# Side-chain changes in a nanobody designed against a DUF2255 protein

The target is a DUF2255 domain-containing protein from Actinomycetes.

Target sequence: MSTWTDAELTTVDAVDELYVASVRPDGTMTRPVTIWAVRVDDRVYLRSVHGRGANWFKATRASGLGHVSIGGVERDVIFTEITDDAEQAQISQAYQAKYGRYAKSIVDSTRTPDALAATLLAIPR

Starting nanobody sequence: QVQLQESGGGLVQAGGSLRLSCAASGTIFSSDVMGWYRQAPGKEREFVATIIGDTAAGYADSVKGRFTISRDNAKNTVYLQMNSLKPEDTAVYYCAVFRDNTTRPRALIVYWGQGTQVTVSS

In silico complex, binder last:
Amino acid sequence: MSTWTDAELTTVDAVDELYVASVRPDGTMTRPVTIWAVRVDDRVYLRSVHGRGANWFKATRASGLGHVSIGGVERDVIFTEITDDAEQAQISQAYQAKYGRYAKSIVDSTRTPDALAATLLAIPR
Amino acid sequence: QVQLQESGGGLVQAGGSLRLSCAASGTIFSSDVMGWYRQAPGKEREFVATIIGDTAAGYADSVKGRFTISRDNAKNTVYLQMNSLKPEDTAVYYCAVFRDNTTRPRALIVYWGQGTQVTVSS
């Protein structure tokens, strides 16, 4: 199992937009979708602000495998769901810290019950 | 080329346990992602658990704390220990191996097993 390098984690802090793609059950990749992403310590997290029904989120649940691209960083990843309340709170704080310059309603959409229910840890492989 | 054979399915009472095995023929690379997937009647096949090398990499939220994926590299076998089983765990369980495709970056070669039925009665 790989880890994120310090340089990759710095890029996640610095770059707003991450492109996420998923491996389908037949091994092909979905078209990348632009989302927000945050770092907490040495971990990188993704949330679906449209909840579990979003197509990109559902695609991550088919195989659990995908690819992320952010600021020139390219990594194959494994997606696992996060449900721990303390960890979710840290993730929510990270969204506020990274994106707090955006309109309040937009940033608040990352911290709704629907967004928390659709939260992934991206583990590089 | 990899062939996968699941075993260990069956009928079990709610609250019970089962251990599924997936025997792989051929070479499994350390970079291969192995996993368990399930398909209940009328539903799409869904991710259950993955392992890469000897390290469990992820679990579906619905099975966390109840299921454990593990691997015996010497026997080329992946296991799924299923505890505290519920009727909603009833499904055909499939083993899969996802392998990097050297000719199509970010596409994977996937091998699927034939599946083993797990039925949890109330």

All structures and outcomes here are computed by a model, so they are plausible predictions that no experiment has checked.

## 1. Positions 52 and 100

The first design changes the binder's I to V at position 52, in CDR2, and D to R at position 100, in CDR3. I52 rests against target M1 and I78. D100 forms a salt bridge with target R125 but also lies near the negatively charged target D76.

This design scores above the starting nanobody, and both changes are carried forward. V52 touches target I78 and R125, R100 pairs with target D76, and binder Y59 and D61 gain backbone hydrogen bonds to target E81. Turning repulsion into attraction at D76 probably helps, although the two changes are not tested separately.

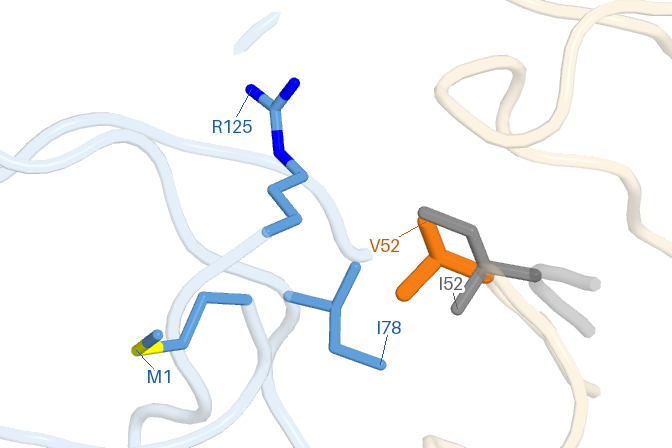
I to V at position 52 beside target M1, I78 and R125, with the old side chain in gray, the new one in orange and target residues in blue. The close-ups each come from a single predicted structure, whose polar contacts are dashed; the description keeps to bonds found in a majority of the models.

## 2. Positions 50 and 58

Both changes fall in CDR2: T to I at position 50 and G to D at position 58. T50 only grazes target S63, L65 and I78, while G58 lies lightly along the target strand from I78 to T80.

The result scores far below the best design so far. I50 meets target I78 and D58 hydrogen-bonds to target T80, but binder Y59 loses its backbone bond to target E81, and binder F47 and V52 lose some packing. The larger side chains may be pushing the binder away from the strand.

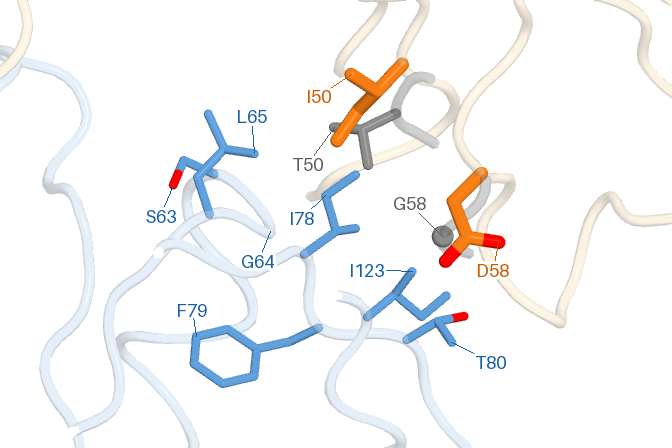
G to D at position 58 and T to I at position 50, with target S63, L65 and I78 to T80.

## 3. Positions 50 and 108

Next come T to F at position 50 and, in CDR3, L to I at position 108. T50 makes only glancing contact, whereas L108 leans on target V23 and shares a backbone hydrogen bond with target G27.

This pair scores far below the best design so far. The model cannot place the binder reliably, so there are no new contacts to interpret. A ring may be too large at 50, or isoleucine's branch near the backbone may disturb the loop at 108.

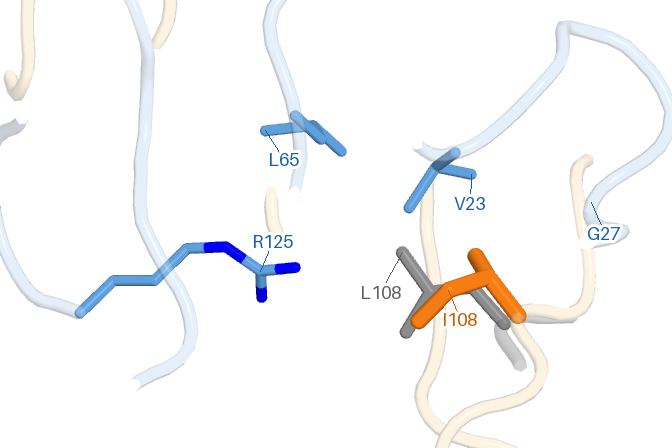
L to I at position 108, with target V23, G27, L65 and R125.

## 4. Positions 106 and 110

Within CDR3, this design changes R to I at position 106 and V to W at position 110. R106 lies against target H67, and V110 skims the target loop from P25 to G27.

It scores far below the best design so far and has no dependable binding geometry. Tryptophan could crowd that target loop, but its effect cannot be separated from that of the isoleucine.

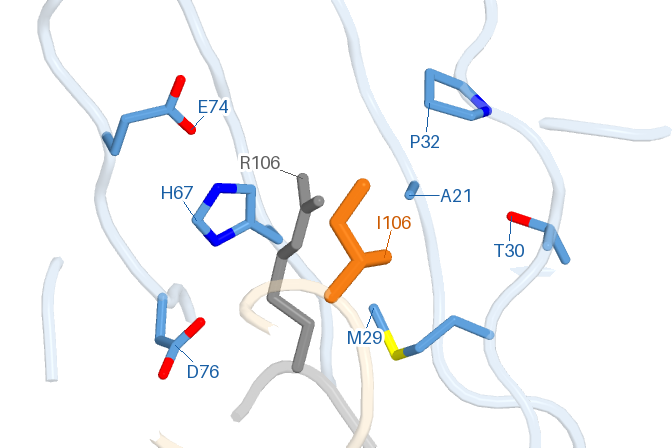
R to I at position 106, with target residues including M29, H67 and E74.

## 5. Positions 50 and 98

Here the changes are T to A at position 50 and F to D at position 98. T50 hardly reaches the target, while F98, in CDR3, sits against target V23, S63 and L65.

Again the design scores far below the best design so far, and its placement is uncertain. A likely cost is replacing an aromatic ring with a charge on a mostly nonpolar patch, where aspartate would shed water with little in return. The alanine may contribute too.

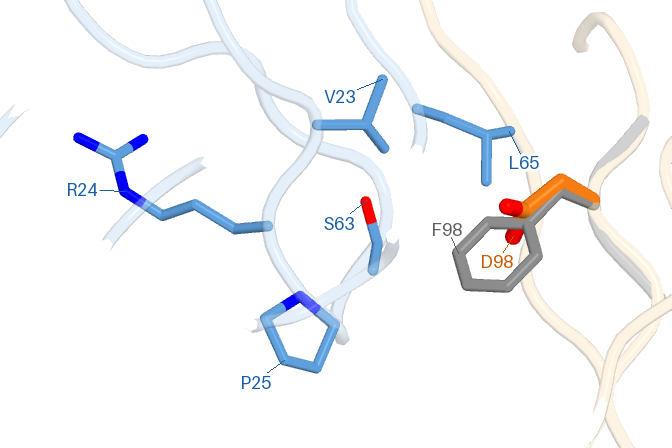
F to D at position 98, with the variant laid onto the earlier design's pose near target V23, P25, S63 and L65.

## 6. Positions 107 and 108

Two CDR3 neighbors change: A to D at position 107 and L to Y at position 108. A107 brushes target G27 and M29, and L108 contacts target V23 and the backbone of G27.

Together they score below the best design so far. D107 touches target T28 and hydrogen-bonds to the backbone of target M29. Y108 keeps leucine's contacts and adds a hydrogen bond to target R125, which binder V52 no longer touches. These mostly favorable contacts do not explain the drop, though partly burying the aspartate could carry a cost.

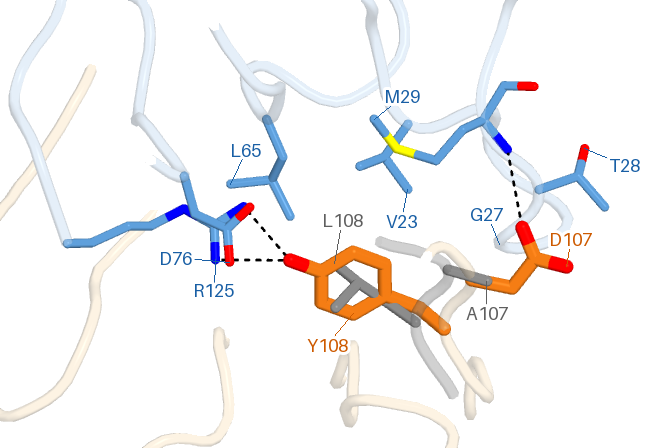
L to Y at position 108 and A to D at position 107, with target V23, G27 to M29 and R125.

## 7. Positions 33 and 107

This design combines V to F at position 33, in CDR1, with A to L at position 107. V33 nestles against target L65 and I78, while A107 just reaches target G27 and M29.

The combination scores far below the best design so far, and the model finds no convincing complex. Since valine already reaches the target's nonpolar strand residues, there may be no room for phenylalanine, although leucine also adds bulk.

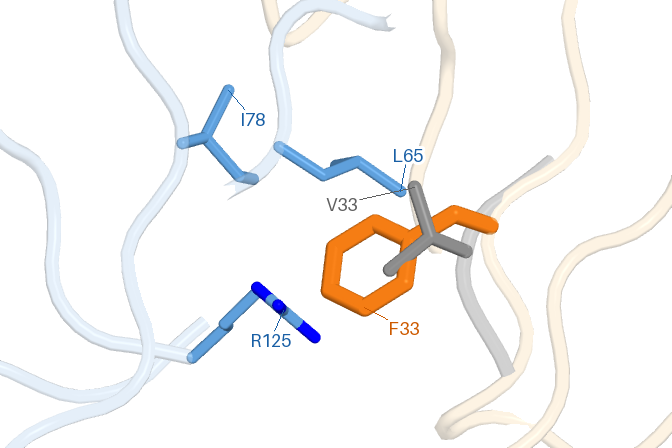
V to F at position 33, with target L65, I78 and R125.

## 8. Positions 106 and 108

Now R to G at position 106 accompanies L to Y at position 108. The outgoing arginine touches target H67, and the leucine contacts target V23 and G27.

This design scores below the best design so far. G106 only grazes target M29, and Y108 again hydrogen-bonds to target R125. Binder S31, F47 and A57 gain contacts, but binder V52 leaves target R125 and binder Y59 loses its backbone bond to target E81. The binder seems to settle differently, perhaps giving up more along the strand than it gains elsewhere.

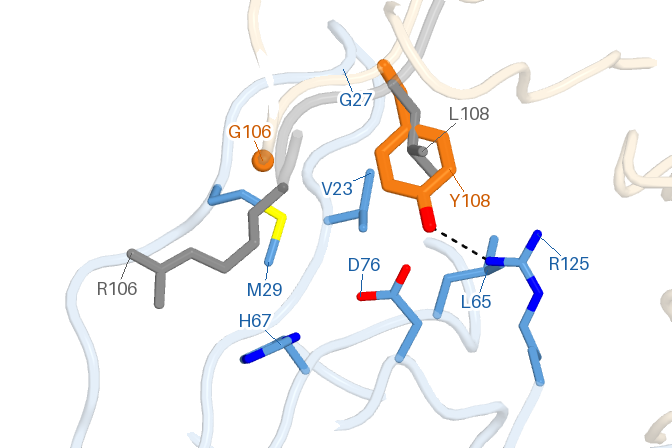
L to Y at position 108 and R to G at position 106, with target V23, G27, M29, H67 and R125.

## 9. Positions 58 and 110

The changes are G to P at position 58 and V to A at position 110. Both old residues make light contact, G58 with target I78 to T80 and V110 with target P25 to G27.

The variant scores far below the best design so far. P58 presses on target I78 and T80, and A110 on target D26, while binder F47 loses its packing against target R61 and G64. Proline restricts the backbone and lacks an amide hydrogen, so it may fit poorly where glycine runs beside the target strand.

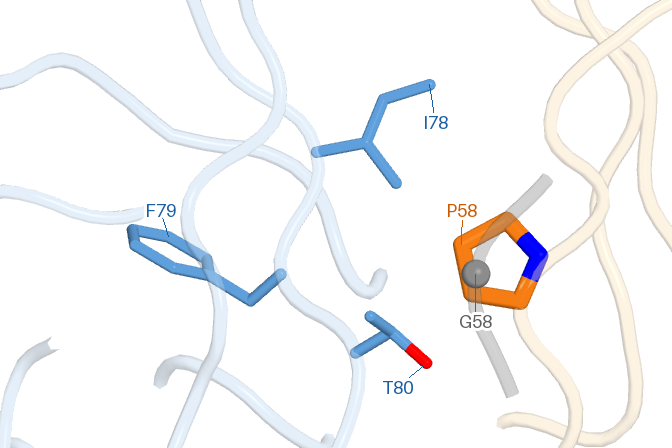
G to P at position 58, with target I78, F79 and T80.

## 10. Position 52

The only change is V to A at position 52, where valine touches target I78 and R125.

Alanine scores above the best design so far and is carried forward alongside R100. A52 still reaches target I78 but no longer R125, so the contacts alone do not explain the gain. A smaller side chain may let the surrounding surfaces fit together with less strain.

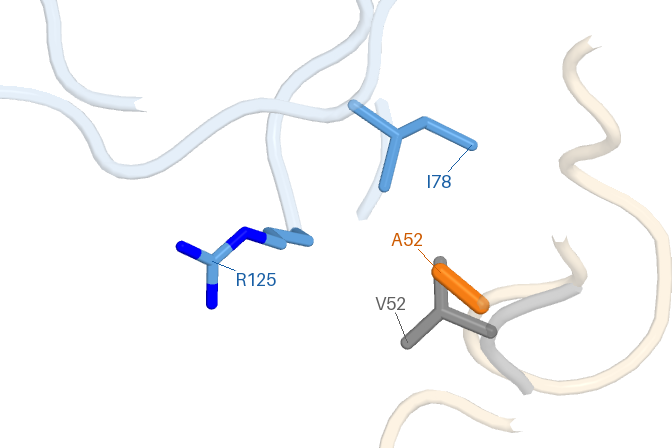
V to A at position 52, with target I78 and R125.

## 11. Positions 106 and 110

This design changes R to L at position 106 and V to F at position 110. With A52 in place, R106 only brushes target G27 and M29, and V110 still skims target P25 to G27.

It scores far below the best design so far, with no trustworthy pose. As in design 4, an aromatic at 110 comes with a branched nonpolar residue at 106. Crowding of the target loop is plausible, but either change could be responsible.

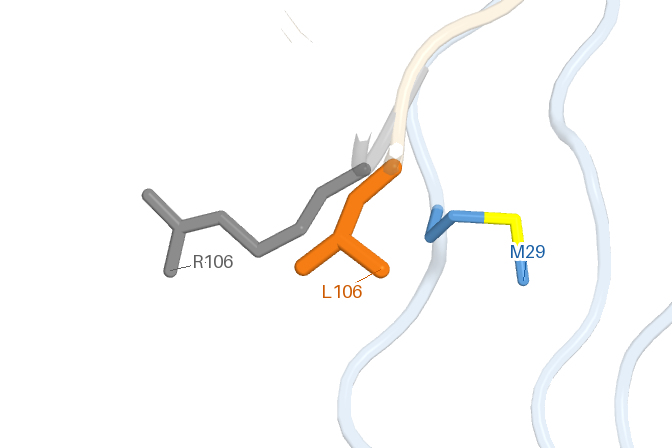
R to L at position 106, with target M29.

## 12. Positions 52 and 108

Two aromatics come in: A to Y at position 52 and L to F at position 108. A52 touches target I78, and L108 contacts target V23 and G27.

The pair scores far below the best design so far. Yet Y52 reaches target I78 and R125, and F108 keeps the backbone bond while touching target V23, G27 and L65, so the contacts offer no clear cause. A preference for small residues at 52 would fit this result along with designs 1 and 10.

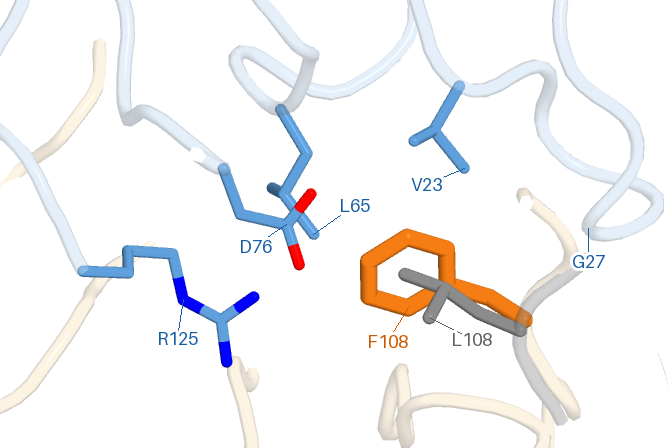
L to F at position 108, with target V23, G27, L65 and R125.

## 13. Positions 59 and 106

Here Y to H at position 59, in CDR2, joins R to K at position 106. Y59 hydrogen-bonds through its backbone to target T80 and E81, while R106 lightly touches target G27 and M29.

These changes score far below the best design so far. H59 keeps the bond to target T80 but loses the one to E81, and K106 touches what arginine did. That points tentatively to position 59, where the tyrosine ring may hold the backbone in place for pairing.

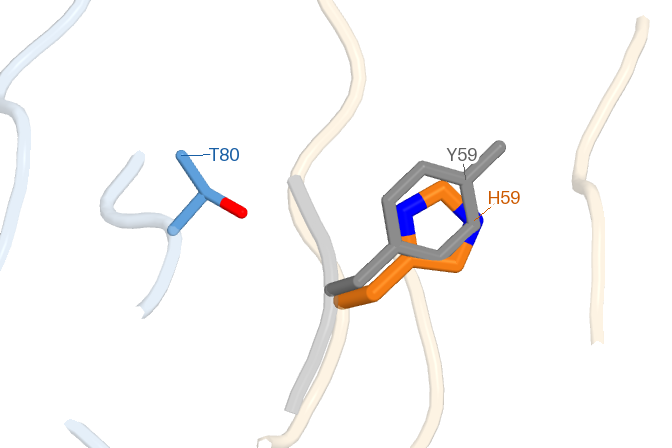
Y to H at position 59, with target T80.

## 14. Positions 33 and 98

This design changes V to I at position 33 and F to L at position 98. Both old residues rest on target L65, and F98 also covers target V23 and S63.

The outcome is a score far below the best design so far. I33 adds contact with target R125, but L98 retains only target L65. Binder A52 also loses target I78, and binder W112 its hydrogen bond to target P25. Leucine probably cannot span the patch as the ring does, though the larger residue at 33 may also shift the fit.

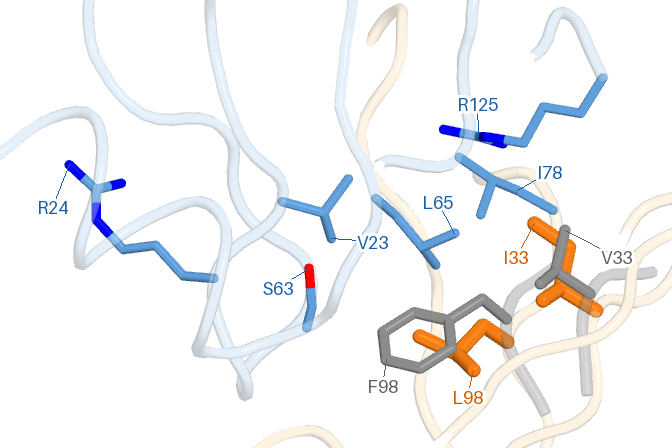
F to L at position 98 and V to I at position 33, with target V23, S63, L65, I78 and R125.

## 15. Positions 106 and 108

The changes from design 8 return, now alongside A52: R to G at position 106 and L to Y at position 108. R106 grazes target G27 and M29, and L108 contacts target V23 and G27.

This time the pair scores above the best design so far, and both changes are kept. G106 hardly touches the target. Y108 lies across target V23, G27 and M29, keeps the backbone bond to G27 and hydrogen-bonds to target R125. Binder V33 and A52 also gain contact with R125, and binder Y59 stays paired with target E81.

Only position 52 distinguishes this design from design 8. Alanine may leave R125 room to meet the tyrosine without disturbing the strand contacts.

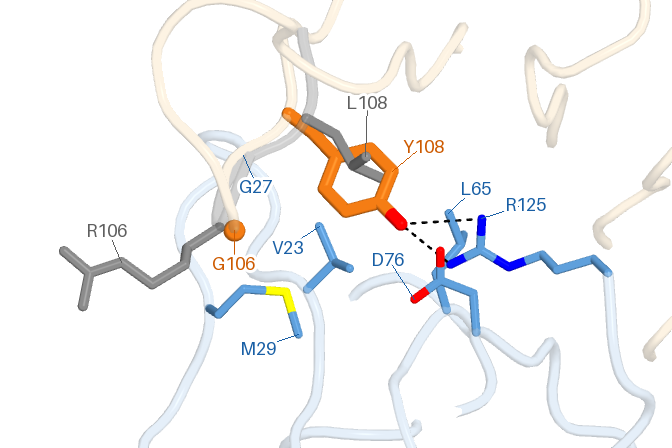
L to Y at position 108 and R to G at position 106, with target V23, G27, M29 and R125.

## 16. Position 58

The single change is G to V at position 58, where glycine skims target I78 to T80.

Valine scores below the best design so far. V58 touches target G64, binder Y37 moves its hydrogen bond from the backbone of target S63 to that of A62, and binder V33 loses target R125. This isolated change suggests that a side chain at 58 forces the binder into a less favorable seat.

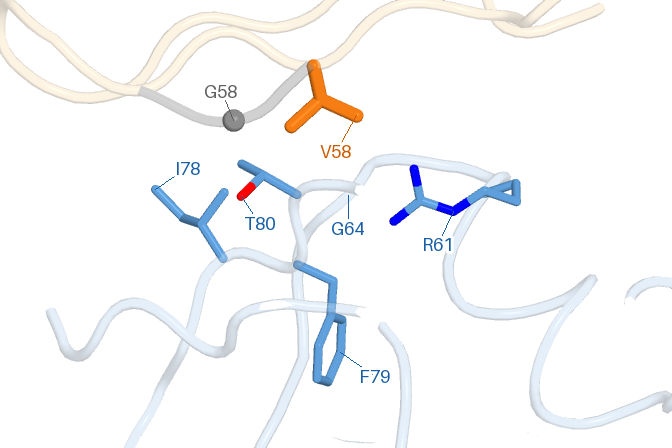
G to V at position 58, with target R61, G64 and I78 to T80.

## 17. Positions 58 and 106

Two glycines are replaced: G to M at position 58 and G to F at position 106. G58 lies lightly along target I78 to T80, and G106 brushes target M29.

This design scores below the best design so far. M58 reaches target R61, G64 and F79, and F106 covers target M29 and H67. Binder Y37 and V33 show the same shifts as in design 16, which suggests that bulk at 58 again displaces the binder.

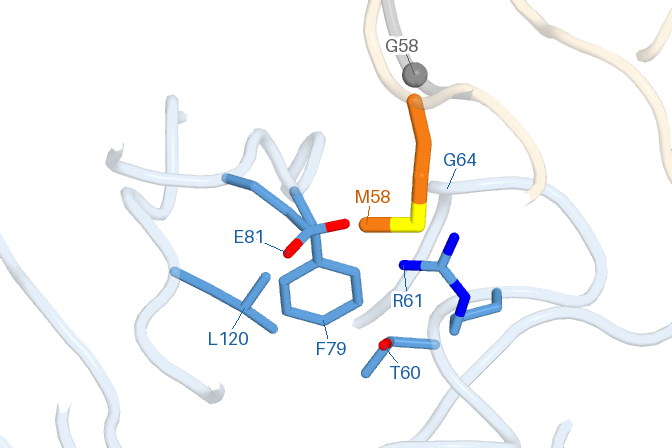
G to M at position 58, with the old binder laid onto the new pose near target R61, G64, F79 and E81.

## The best design and what the target wants

Design 15 is the best overall. It scores far above the starting nanobody, and its interface is predicted with confidence. It carries I to A at position 52, D to R at position 100, R to G at position 106 and L to Y at position 108.

Final sequence: QVQLQESGGGLVQAGGSLRLSCAASGTIFSSDVMGWYRQAPGKEREFVATIAGDTAAGYADSVKGRFTISRDNAKNTVYLQMNSLKPEDTAVYYCAVFRRNTTRPGAYIVYWGQGTQVTVSS

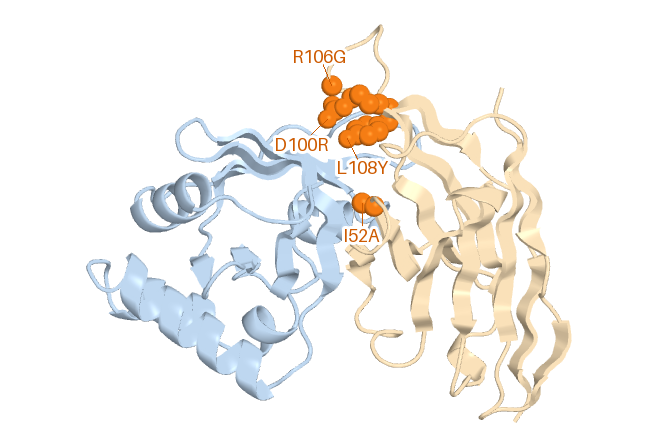
The whole final complex, with the target in pale blue, the binder in pale orange and the side chains that differ from the start as orange spheres.

The predictions favor a closely fitted nonpolar center, with an aromatic binder F98 over target V23, P25, S63 and L65, a compact binder V33 on target L65, and a small binder A52 on target I78. They also favor a positive residue at binder position 100, facing target D76. Binder Y108 combines packing with a hydrogen bond to target R125, but comes out ahead only together with G106 and A52.

Hydrogen bonds involving backbone atoms support the rest of the modelled interface. Binder Y59, D61 and K64 hold target E81, while the binder's framework residues Y37, F47 and W112 engage target S63, R61 and P25, respectively. Of these binder residues only Y59 is varied, so the case for keeping the others rests on their contacts.

The predictions favor keeping glycine at binder position 58 and disfavor smaller or charged residues at 98. Replacing binder T50, Y59 or V110, or enlarging positions 33, 52 or 107, also fares poorly, although that evidence, like the evidence at 98, comes from paired changes. Avoid adding bulk merely to gain contacts, especially where it displaces the backbone hydrogen bonds already in place.